# Reading an interface one mutant at a time: a minibinder against a calcineurin-like phosphoesterase

The target is a calcineurin-like phosphoesterase from Bacillales, possibly one domain of the full protein.

Target sequence: MRLILMGDLHYHDIEELIPGLAAARTAFYHTLLGRFMNTVGDWHISLGDLTNVGSPSELQGVYELLQHEKQGRRFIHVLGNHDLYLLPREQVLEMTGQKRYHAIDTDEAMLVFLDTARELDITDWSGWVDEEQLRWLEACVERSGSKPLLVFGHHPVYRTTSRSEMHNESIHPSIDMWRILSRKKQGIGVYFNGHTHVNSIVSQSNWTFVQLAACLDHPEFRIVEVEGEHIRISTVDVADEGMMDHADLMHKYMPFFDPNPDGRGQNADRHHVISLWTSAAVQPL

Starting minibinder, 89 residues: SRREELLDRAREIAENTDDEEAIDILEDFIDDIEDEEFDPDSPRETPLNFEDIDGDNYHLLLDRKKRYFTLLDLNGAKLYELVLPDDIR

A model of the two together, with the target as the first chain:
Amino acid sequence: MRLILMGDLHYHDIEELIPGLAAARTAFYHTLLGRFMNTVGDWHISLGDLTNVGSPSELQGVYELLQHEKQGRRFIHVLGNHDLYLLPREQVLEMTGQKRYHAIDTDEAMLVFLDTARELDITDWSGWVDEEQLRWLEACVERSGSKPLLVFGHHPVYRTTSRSEMHNESIHPSIDMWRILSRKKQGIGVYFNGHTHVNSIVSQSNWTFVQLAACLDHPEFRIVEVEGEHIRISTVDVADEGMMDHADLMHKYMPFFDPNPDGRGQNADRHHVISLWTSAAVQPL
Amino acid sequence: SRREELLDRAREIAENTDDEEAIDILEDFIDDIEDEEFDPDSPRETPLNFEDIDGDNYHLLLDRKKRYFTLLDLNGAKLYELVLPDDIR
Repeated sequence: MRLILMGDLHYHDIEELIPGLAAARTAFYHTLLGRFMNTVGDWHISLGDLTNVGSPSELQGVYELLQHEKQGRRFIHVLGNHDLYLLPREQVLEMTGQKRYHAIDTDEAMLVFLDTARELDITDWSGWVDEEQLRWLEACVERSGSKPLLVFGHHPVYRTTSRSEMHNESIHPSIDMWRILSRKKQGIGVYFNGHTHVNSIVSQSNWTFVQLAACLDHPEFRIVEVEGEHIRISTVDVADEGMMDHADLMHKYMPFFDPNPDGRGQNADRHHVISLWTSAAVQPL
Repeated sequence: SRREELLDRAREIAENTDDEEAIDILEDFIDDIEDEEFDPDSPRETPLNFEDIDGDNYHLLLDRKKRYFTLLDLNGAKLYELVLPDDIR
């Protein structure tokens, strides 16, 4: 099994006549999304904040680029808070054809896609997971048995990855996600998120937490390979000289985005190997 | 000028609503532009749904740090959009 992951993209449109901006946006997004969709994988996954404010023009625009790259690709869009700034969740899901939260049970792994995003609230960018989804997630954890469990959310679990302890940078601390995830008694779990704009990989018990920086800061995406005895996490770098020039111009004018030039981190924040045969029993926090 | 256009649009919207929160937000944004400064202790980003004096509803999206303004209808169509370039910063 091979998964292709993208962090926060913040696809945006500005209709203002700013010299060179339209060309830079086109070059950046076409290059990044082209490389992303041309990379062979079983699923292509956005970890949320695919759009900057979730406007109809942003949603239509980014999905039009993704459709151009359809080569039998299966695309999953995990909702981020920026995807829900303008329109209600139900309307965004109707426009995109995406499921709110769901699971895919395969022979090699169980894939679980969360909805951690708040709708219509730019002032509280923390994550939230309601009781119905929490019960559903707990059932997914139990149903995973000894298979690898791969969980995909926009927000990190509180106090796991870099910045996940900061105000509004995680699933709200009142939601004890670890209590649910730690119910995985056998096998390993991997939790993938974006949101904080910092690359980070942290292991705790039989879980690995993998956080992706924003693509707009560091033009890159992840390859996740589930191969018999290992899960391998690696990076495809798209940051040639022209890409960073495009990004710098976009950063200057785009609203609702703060660049993080230091978010790329070290090689170990972007590359990891998990051994499936060395997973022991789950232990407490 | 873009500065004058931005100020005129923001004032016009503020004058055509009784929504006190929308008026306050627009006046703070106007003050930021006129004073050429942004108070870092004030809320930077302000999405707001509000009603005008005729009962029509809009989305207002502001980024005070980027000097960005957009007004949208309930369907998300941009009625007006402006960014004021930062020639110095």

Every structure and outcome here is computed, not measured: each change in binding reflects how a structure prediction model rates that variant's interface.

## 1. R44A + Y68W + L82V

The starting design is the first template. What happens if its loop arginine R44 becomes alanine, while Y68 on strand 3 becomes tryptophan and L82 on strand 4 becomes valine?

The modelled interface deteriorates sharply, and the template stays as it was. In the template, R44 forms a salt bridge with the target's D258, Y68 lies against the target's P255 and F256, and L82 makes only slight contact with the target's E16. The model offers no pose for the mutant that can be trusted, so its new contacts can't be read. Losing the charge of R44 may contribute, but the three substitutions can't be separated.

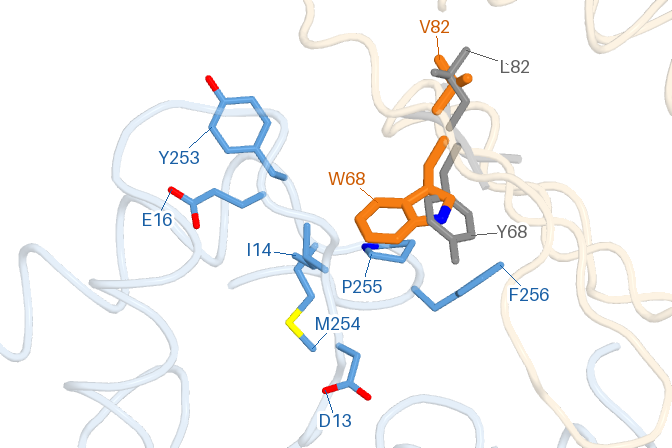
Close-up of Y68W and L82V near target residues E16, P255 and F256, with the old side chains gray, the new ones orange and the target blue. These views use one predicted model apiece and draw its polar contacts as dashes; the discussion ignores those that don't recur across predictions.

## 2. P47L + H59R + L72F

Now P47 on strand 1 becomes leucine, H59 on strand 2 becomes arginine and L72 on strand 3 becomes phenylalanine. Does more side chain help at these three places?

The modelled interface improves, and all three substitutions enter the template. P47 touches the target's I122; L47 reaches both L120 and I122. H59 already rests on the target's L86, and R59 keeps that contact while its side chain adds a hydrogen bond to L86's backbone. L72 only grazes L86, whereas F72 sits firmly against it. One contact goes: binder K78 no longer lies along the target's E15. Larger side chains probably cover more of this nonpolar patch, though the gain belongs to the set.

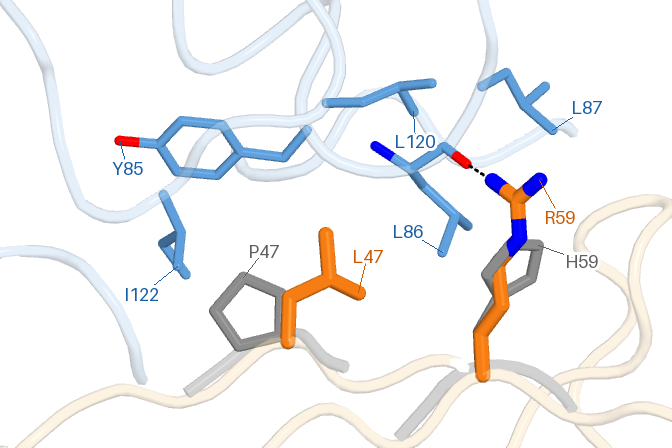
Close-up of P47L and H59R beside target residues L86, L120 and I122.

## 3. Y68W + K78Y + D87N

Y68W returns, this time with two loop substitutions that remove charge: K78Y and D87N. Can the new template absorb them?

It can't: the modelled interface deteriorates sharply, and the template is kept. W68 holds on to the target's P255 but loses F256. K78 gives up its salt bridge with the target's D13, and Y78 rests on S57 instead. D87 had paired with the target's K252, while N87 has no lasting contact. Binder V83 also loses I18, and a new hydrogen bond from K66 to the backbone of M254 does not make up for all this. Two lost charge pairs are a likely part of the cause, with the share of Y68W left open.

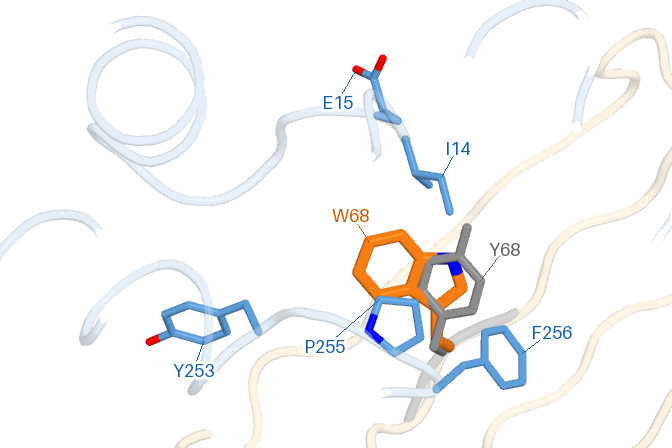
Close-up of Y68W beside target residues P255 and F256.

## 4. R44K + L47A + F72M

Suppose R44 becomes lysine, keeping its positive charge, while L47 shrinks to alanine and F72 becomes the flexible methionine. Is that gentle enough?

The modelled interface deteriorates, so the template does not change. K44 still forms the salt bridge with D258, and M72 still lies against L86. A47, however, keeps I122 and loses L120. Elsewhere, R59 drops its hydrogen bond to the backbone of L86, although L61 picks up contact with that residue. The small alanine probably leaves part of the nonpolar surface uncovered, but the other two substitutions may matter too.

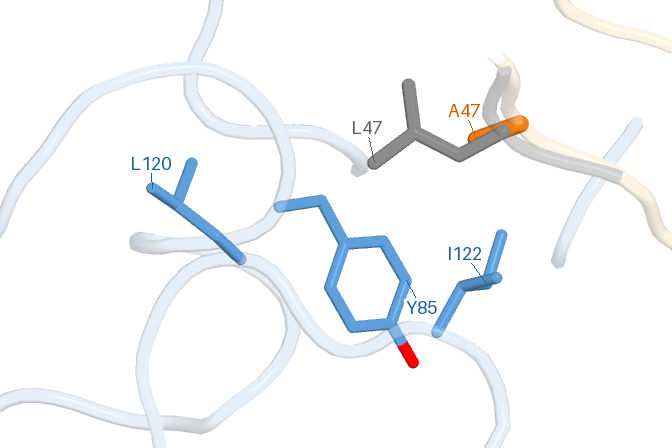
Close-up of L47A beside target residues L120 and I122.

## 5. E45F + L62I + L74E + E81S

Two glutamates leave and one arrives: E45F on strand 1, L62I on strand 2, L74E in a loop and E81S on strand 4. Where does the balance fall?

Almost exactly where it began. The modelled interface is essentially unchanged, and the template stays. F45 touches the same target residues as E45 did, I122 and F256, and I62 grazes F256 just as L62 did. E74 loses a slight contact with L87. S81 gives up E81's contact with I14 and its hydrogen bond to the backbone of E15, but it also removes a negative charge from beside that acidic residue. Those effects may offset one another.

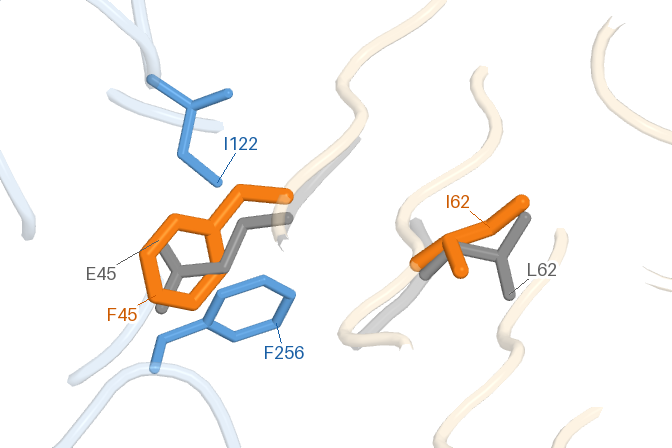
Close-up of E45F and L62I near target residues I122 and F256.

## 6. R44H + F72E + L74V

What if R44 becomes histidine, F72 becomes glutamate and the loop residue L74 becomes valine?

The modelled interface deteriorates sharply, leaving the template in place. H44 has no steady partner where R44 had D258. E72 merely grazes L86, and V74 loses the slight touch on L87. The whole pose shifts, and with it E45 loses I122 and V83 loses I18. A charged side chain is a poor match for nonpolar L86, which may be one reason among several.

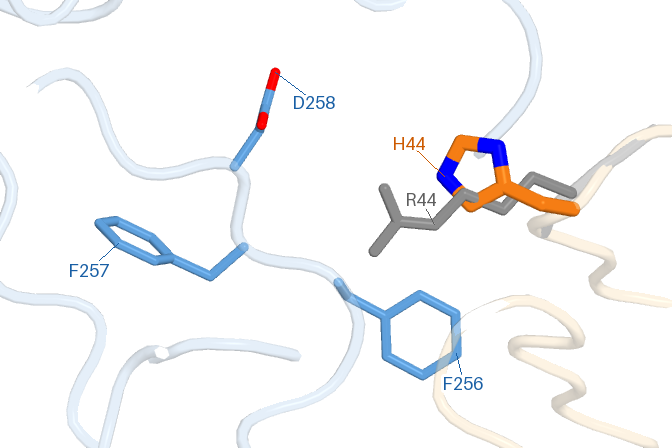
Close-up of R44H near target residue D258, with F256 and F257 also drawn.

## 7. E45M + R59Y + K78R

Here E45 becomes methionine, R59 becomes tyrosine and K78 becomes arginine, which preserves the charge at that loop position. Does the template tolerate the set?

No; the modelled interface deteriorates sharply and the template is retained. In that template, E45 lies against I122 and F256, R59 contacts L86 and hydrogen-bonds to its backbone, and K78 pairs with D13. The mutant's predicted placement is too uncertain to show which of these survive, so the contacts can't explain the result.

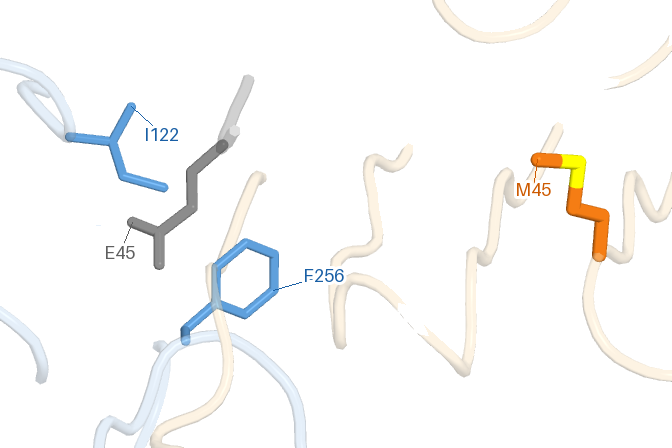
Close-up of E45M near target residues I122 and F256, with the mutant laid onto the earlier design's pose.

## 8. D54A + L62I + T70G + V83I

Two of these positions, D54 in a loop and T70 on strand 3, have no steady contact with the target. They become alanine and glycine, alongside L62I on strand 2 and V83I on strand 4. Can such a set matter?

The modelled interface improves, and all four substitutions join the template. I62 still only grazes F256. V83 had rested on the target's I18, while I83 makes light contact with I14, Y253 and P255 instead. Binder D87 also gains contact with Y253. These modest changes don't clearly account for the improvement, and no single substitution can claim it.

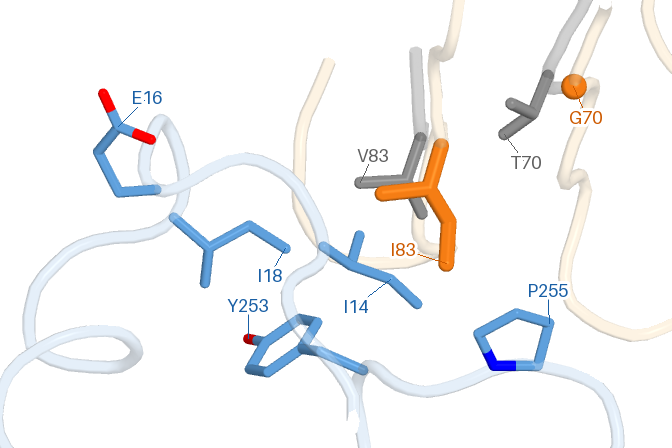
Close-up of V83I and T70G with target residues I14, I18, Y253 and P255.

## 9. E45F + A77N + E81S

E45F and E81S come back on the updated template, now joined by A77N in a loop. Does the new company change their fate?

This time the modelled interface improves, and the three substitutions are carried forward. F45 touches I122 and F256 as E45 did, and adds W125. N77 lightly meets P56, which A77 did not. S81 trades contact with I14 for a slight touch on E15. Around them, R2 forms a salt bridge with E15, I83 settles against Y253 and P85 meets K252. There are costs: K78 loses its salt bridge with D13, D63 loses P255 and K66 loses its contact with M254. An aromatic ring suits the nonpolar and aromatic surroundings of position 45, a plausible but unproven source of the gain.

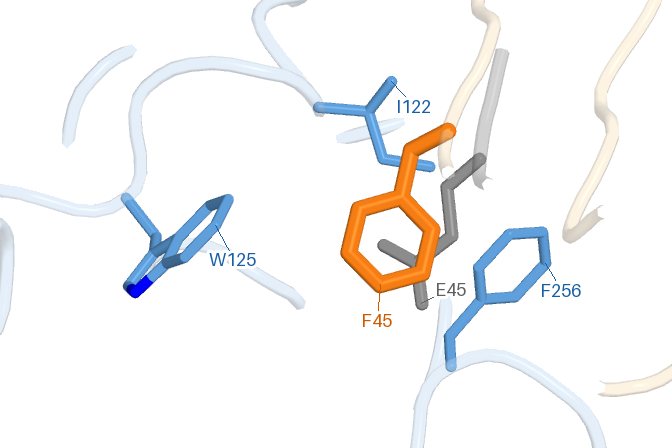
Close-up of E45F beside target residues I122, W125 and F256.

## 10. R2A + F72Y + L82F

Can the template spare the helix 1 arginine R2, replaced by alanine, if F72 becomes tyrosine and L82 becomes phenylalanine?

On balance, yes: the modelled interface holds about level, though the template is not replaced. A2 loses the salt bridge with E15, but K78 now forms one with the same residue, and S81 adds a hydrogen bond to it. Y72 stays against L86, and F82 grazes E15 much as L82 did. The new positive partner for E15 may compensate for the lost one.

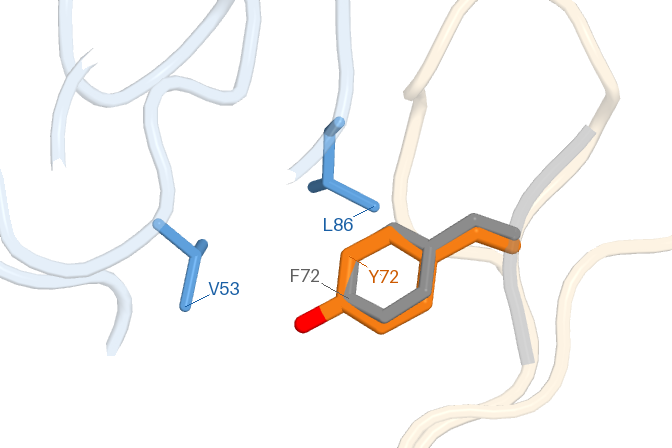
Close-up of F72Y near target residues V53 and L86.

## 11. I62A + F72W + K78F

What follows when I62 is cut back to alanine, F72 grows into tryptophan and K78 becomes phenylalanine?

The modelled interface deteriorates sharply, and the template remains. At the substituted positions little seems to change: A62 still grazes F256, W72 still lies against L86, and F78 swaps light contact with D13 and I14 for light contact with E15. The losses appear elsewhere, as F45 leaves W125, I83 leaves M254 and P85 leaves K252, despite a new hydrogen bond from S81 to E15. Removing a positive charge near acidic residues may hurt, but that alone hardly explains so large a drop.

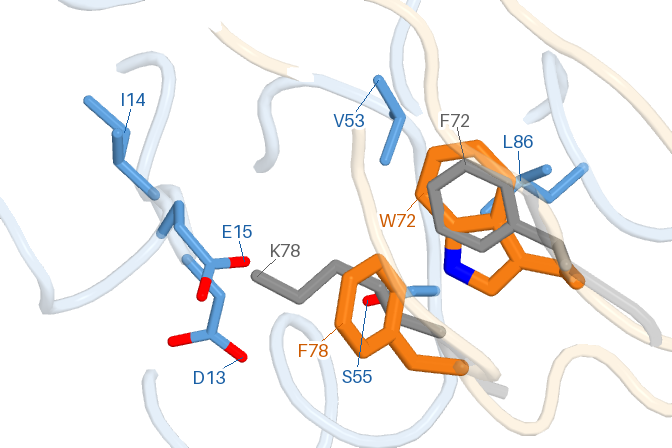
Close-up of F72W and K78F with target residues D13, I14, E15 and L86.

## 12. L47F + K65E + S81D

L47 becomes phenylalanine, while K65 in a loop and S81 on strand 4 both turn acidic. How does the target receive them?

The modelled interface deteriorates, and the template stands. F47 still reaches L120 and I122, so the ring brings no new partner. E65 puts a negative charge close to the target's D258, where K65 had made light contact. D81 loses the slight touch on E15, and P85 loses K252. Repulsion between like charges is a reasonable suspect, though not an isolated one.

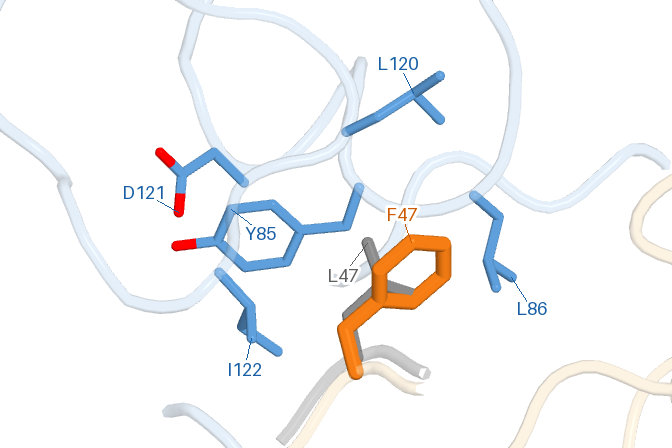
Close-up of L47F beside target residues L120 and I122.

## 13. R44Q + L61Q + N77H + D87V

Consider four together: R44Q, N77H and D87V in loops, and L61Q on strand 2. Can new polar and nonpolar contacts stand in for charge pairs?

Not here, as the modelled interface deteriorates and the template is kept. Q44 loses D258 and V87 loses K252, so two salt bridges vanish. Q61 keeps V53 and F256 and hydrogen-bonds to the backbone of Y85, but loses L86. H77 gains fuller contact with P56, while P85 loses K252. The missing charge pairs probably outweigh the gains.

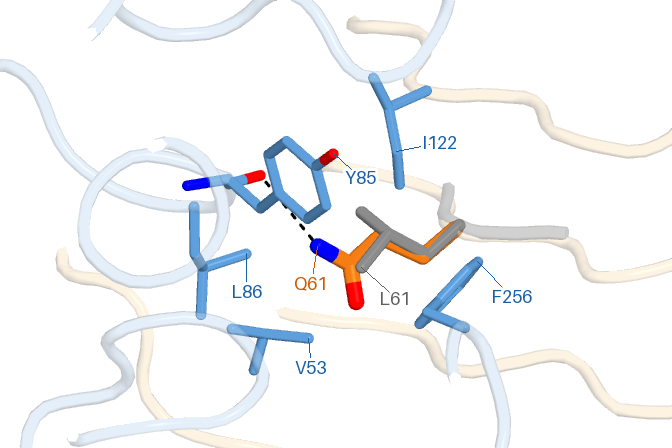
Close-up of L61Q with target residues V53, Y85, L86 and F256.

## 14. R2H + R44H + L61V

If R2 and R44 both become histidine, and L61 is trimmed to valine, does enough of the interface remain?

The modelled interface deteriorates, so the template goes unchanged. H2 loses the salt bridge with E15 and only grazes I18, and H44 loses D258. V61 keeps F256 but no longer reaches V53 or L86, and L47 loses L120. Weaker charge pairing and a shorter nonpolar side chain both fit the decline.

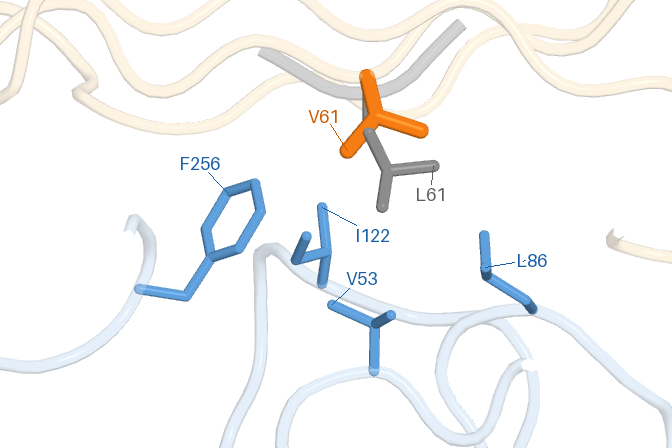
Close-up of L61V with target residues V53, L86 and F256.

## The overall best design

The best design is the template formed by E45F + A77N + E81S, built on the two earlier sets that were carried forward. Its predicted interface is far better than that of the starting design, and the model is confident in it.

Final sequence: SRREELLDRAREIAENTDDEEAIDILEDFIDDIEDEEFDPDSPRFTLLNFEDIAGDNYRLLIDRKKRYFGLFDLNGNKLYSLILPDDIR

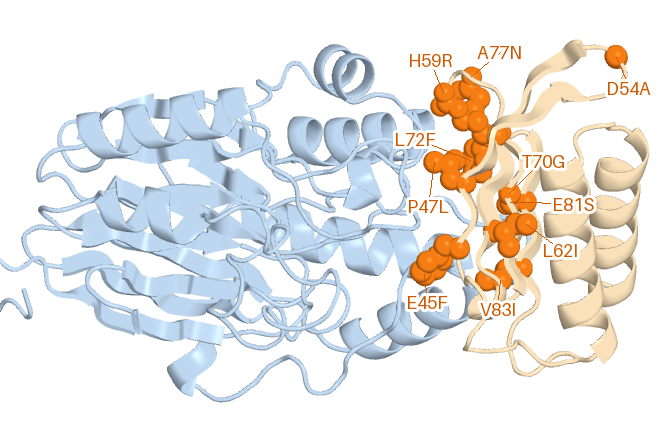
The whole final complex, with the target in pale blue, the binder in pale orange and the side chains that differ from the start as orange spheres.

## What this target wants from a binder

The predictions favor a nonpolar center framed by charge pairs. At 47 and 61, leucine serves best among the residues tried: L47 covers L120 and I122, and L61 covers V53, L86 and F256. Mutants with alanine or phenylalanine at 47, or glutamine or valine at 61, all fare worse, always in company. Position 45 accepts phenylalanine against I122, W125 and F256. Position 72 favors an aromatic ring against L86; tyrosine appears in a neutral set, tryptophan in a poor one, and glutamate loses most of the contact. Y68 is best left alone, since both sets containing Y68W fail badly.

Around that center, charge should complement the target. R44 faces D258, and D87 faces K252; every set that changes either one does worse, even R44K, which keeps its salt bridge. R2 helps to answer E15, yet its loss can be tolerated when K78 takes over. Lysine at 78 looks safest, although the failure of a set with K78R shows that charge may not be the whole story. R59 adds a hydrogen bond to the backbone of L86.

What to avoid is extra negative charge near D258 or E15, small or polar replacements in the nonpolar center, and the loss of several charge pairs at once. Because the substitutions were always made in groups, these are leanings to test one at a time, and whether any of these designs truly binds remains unknown.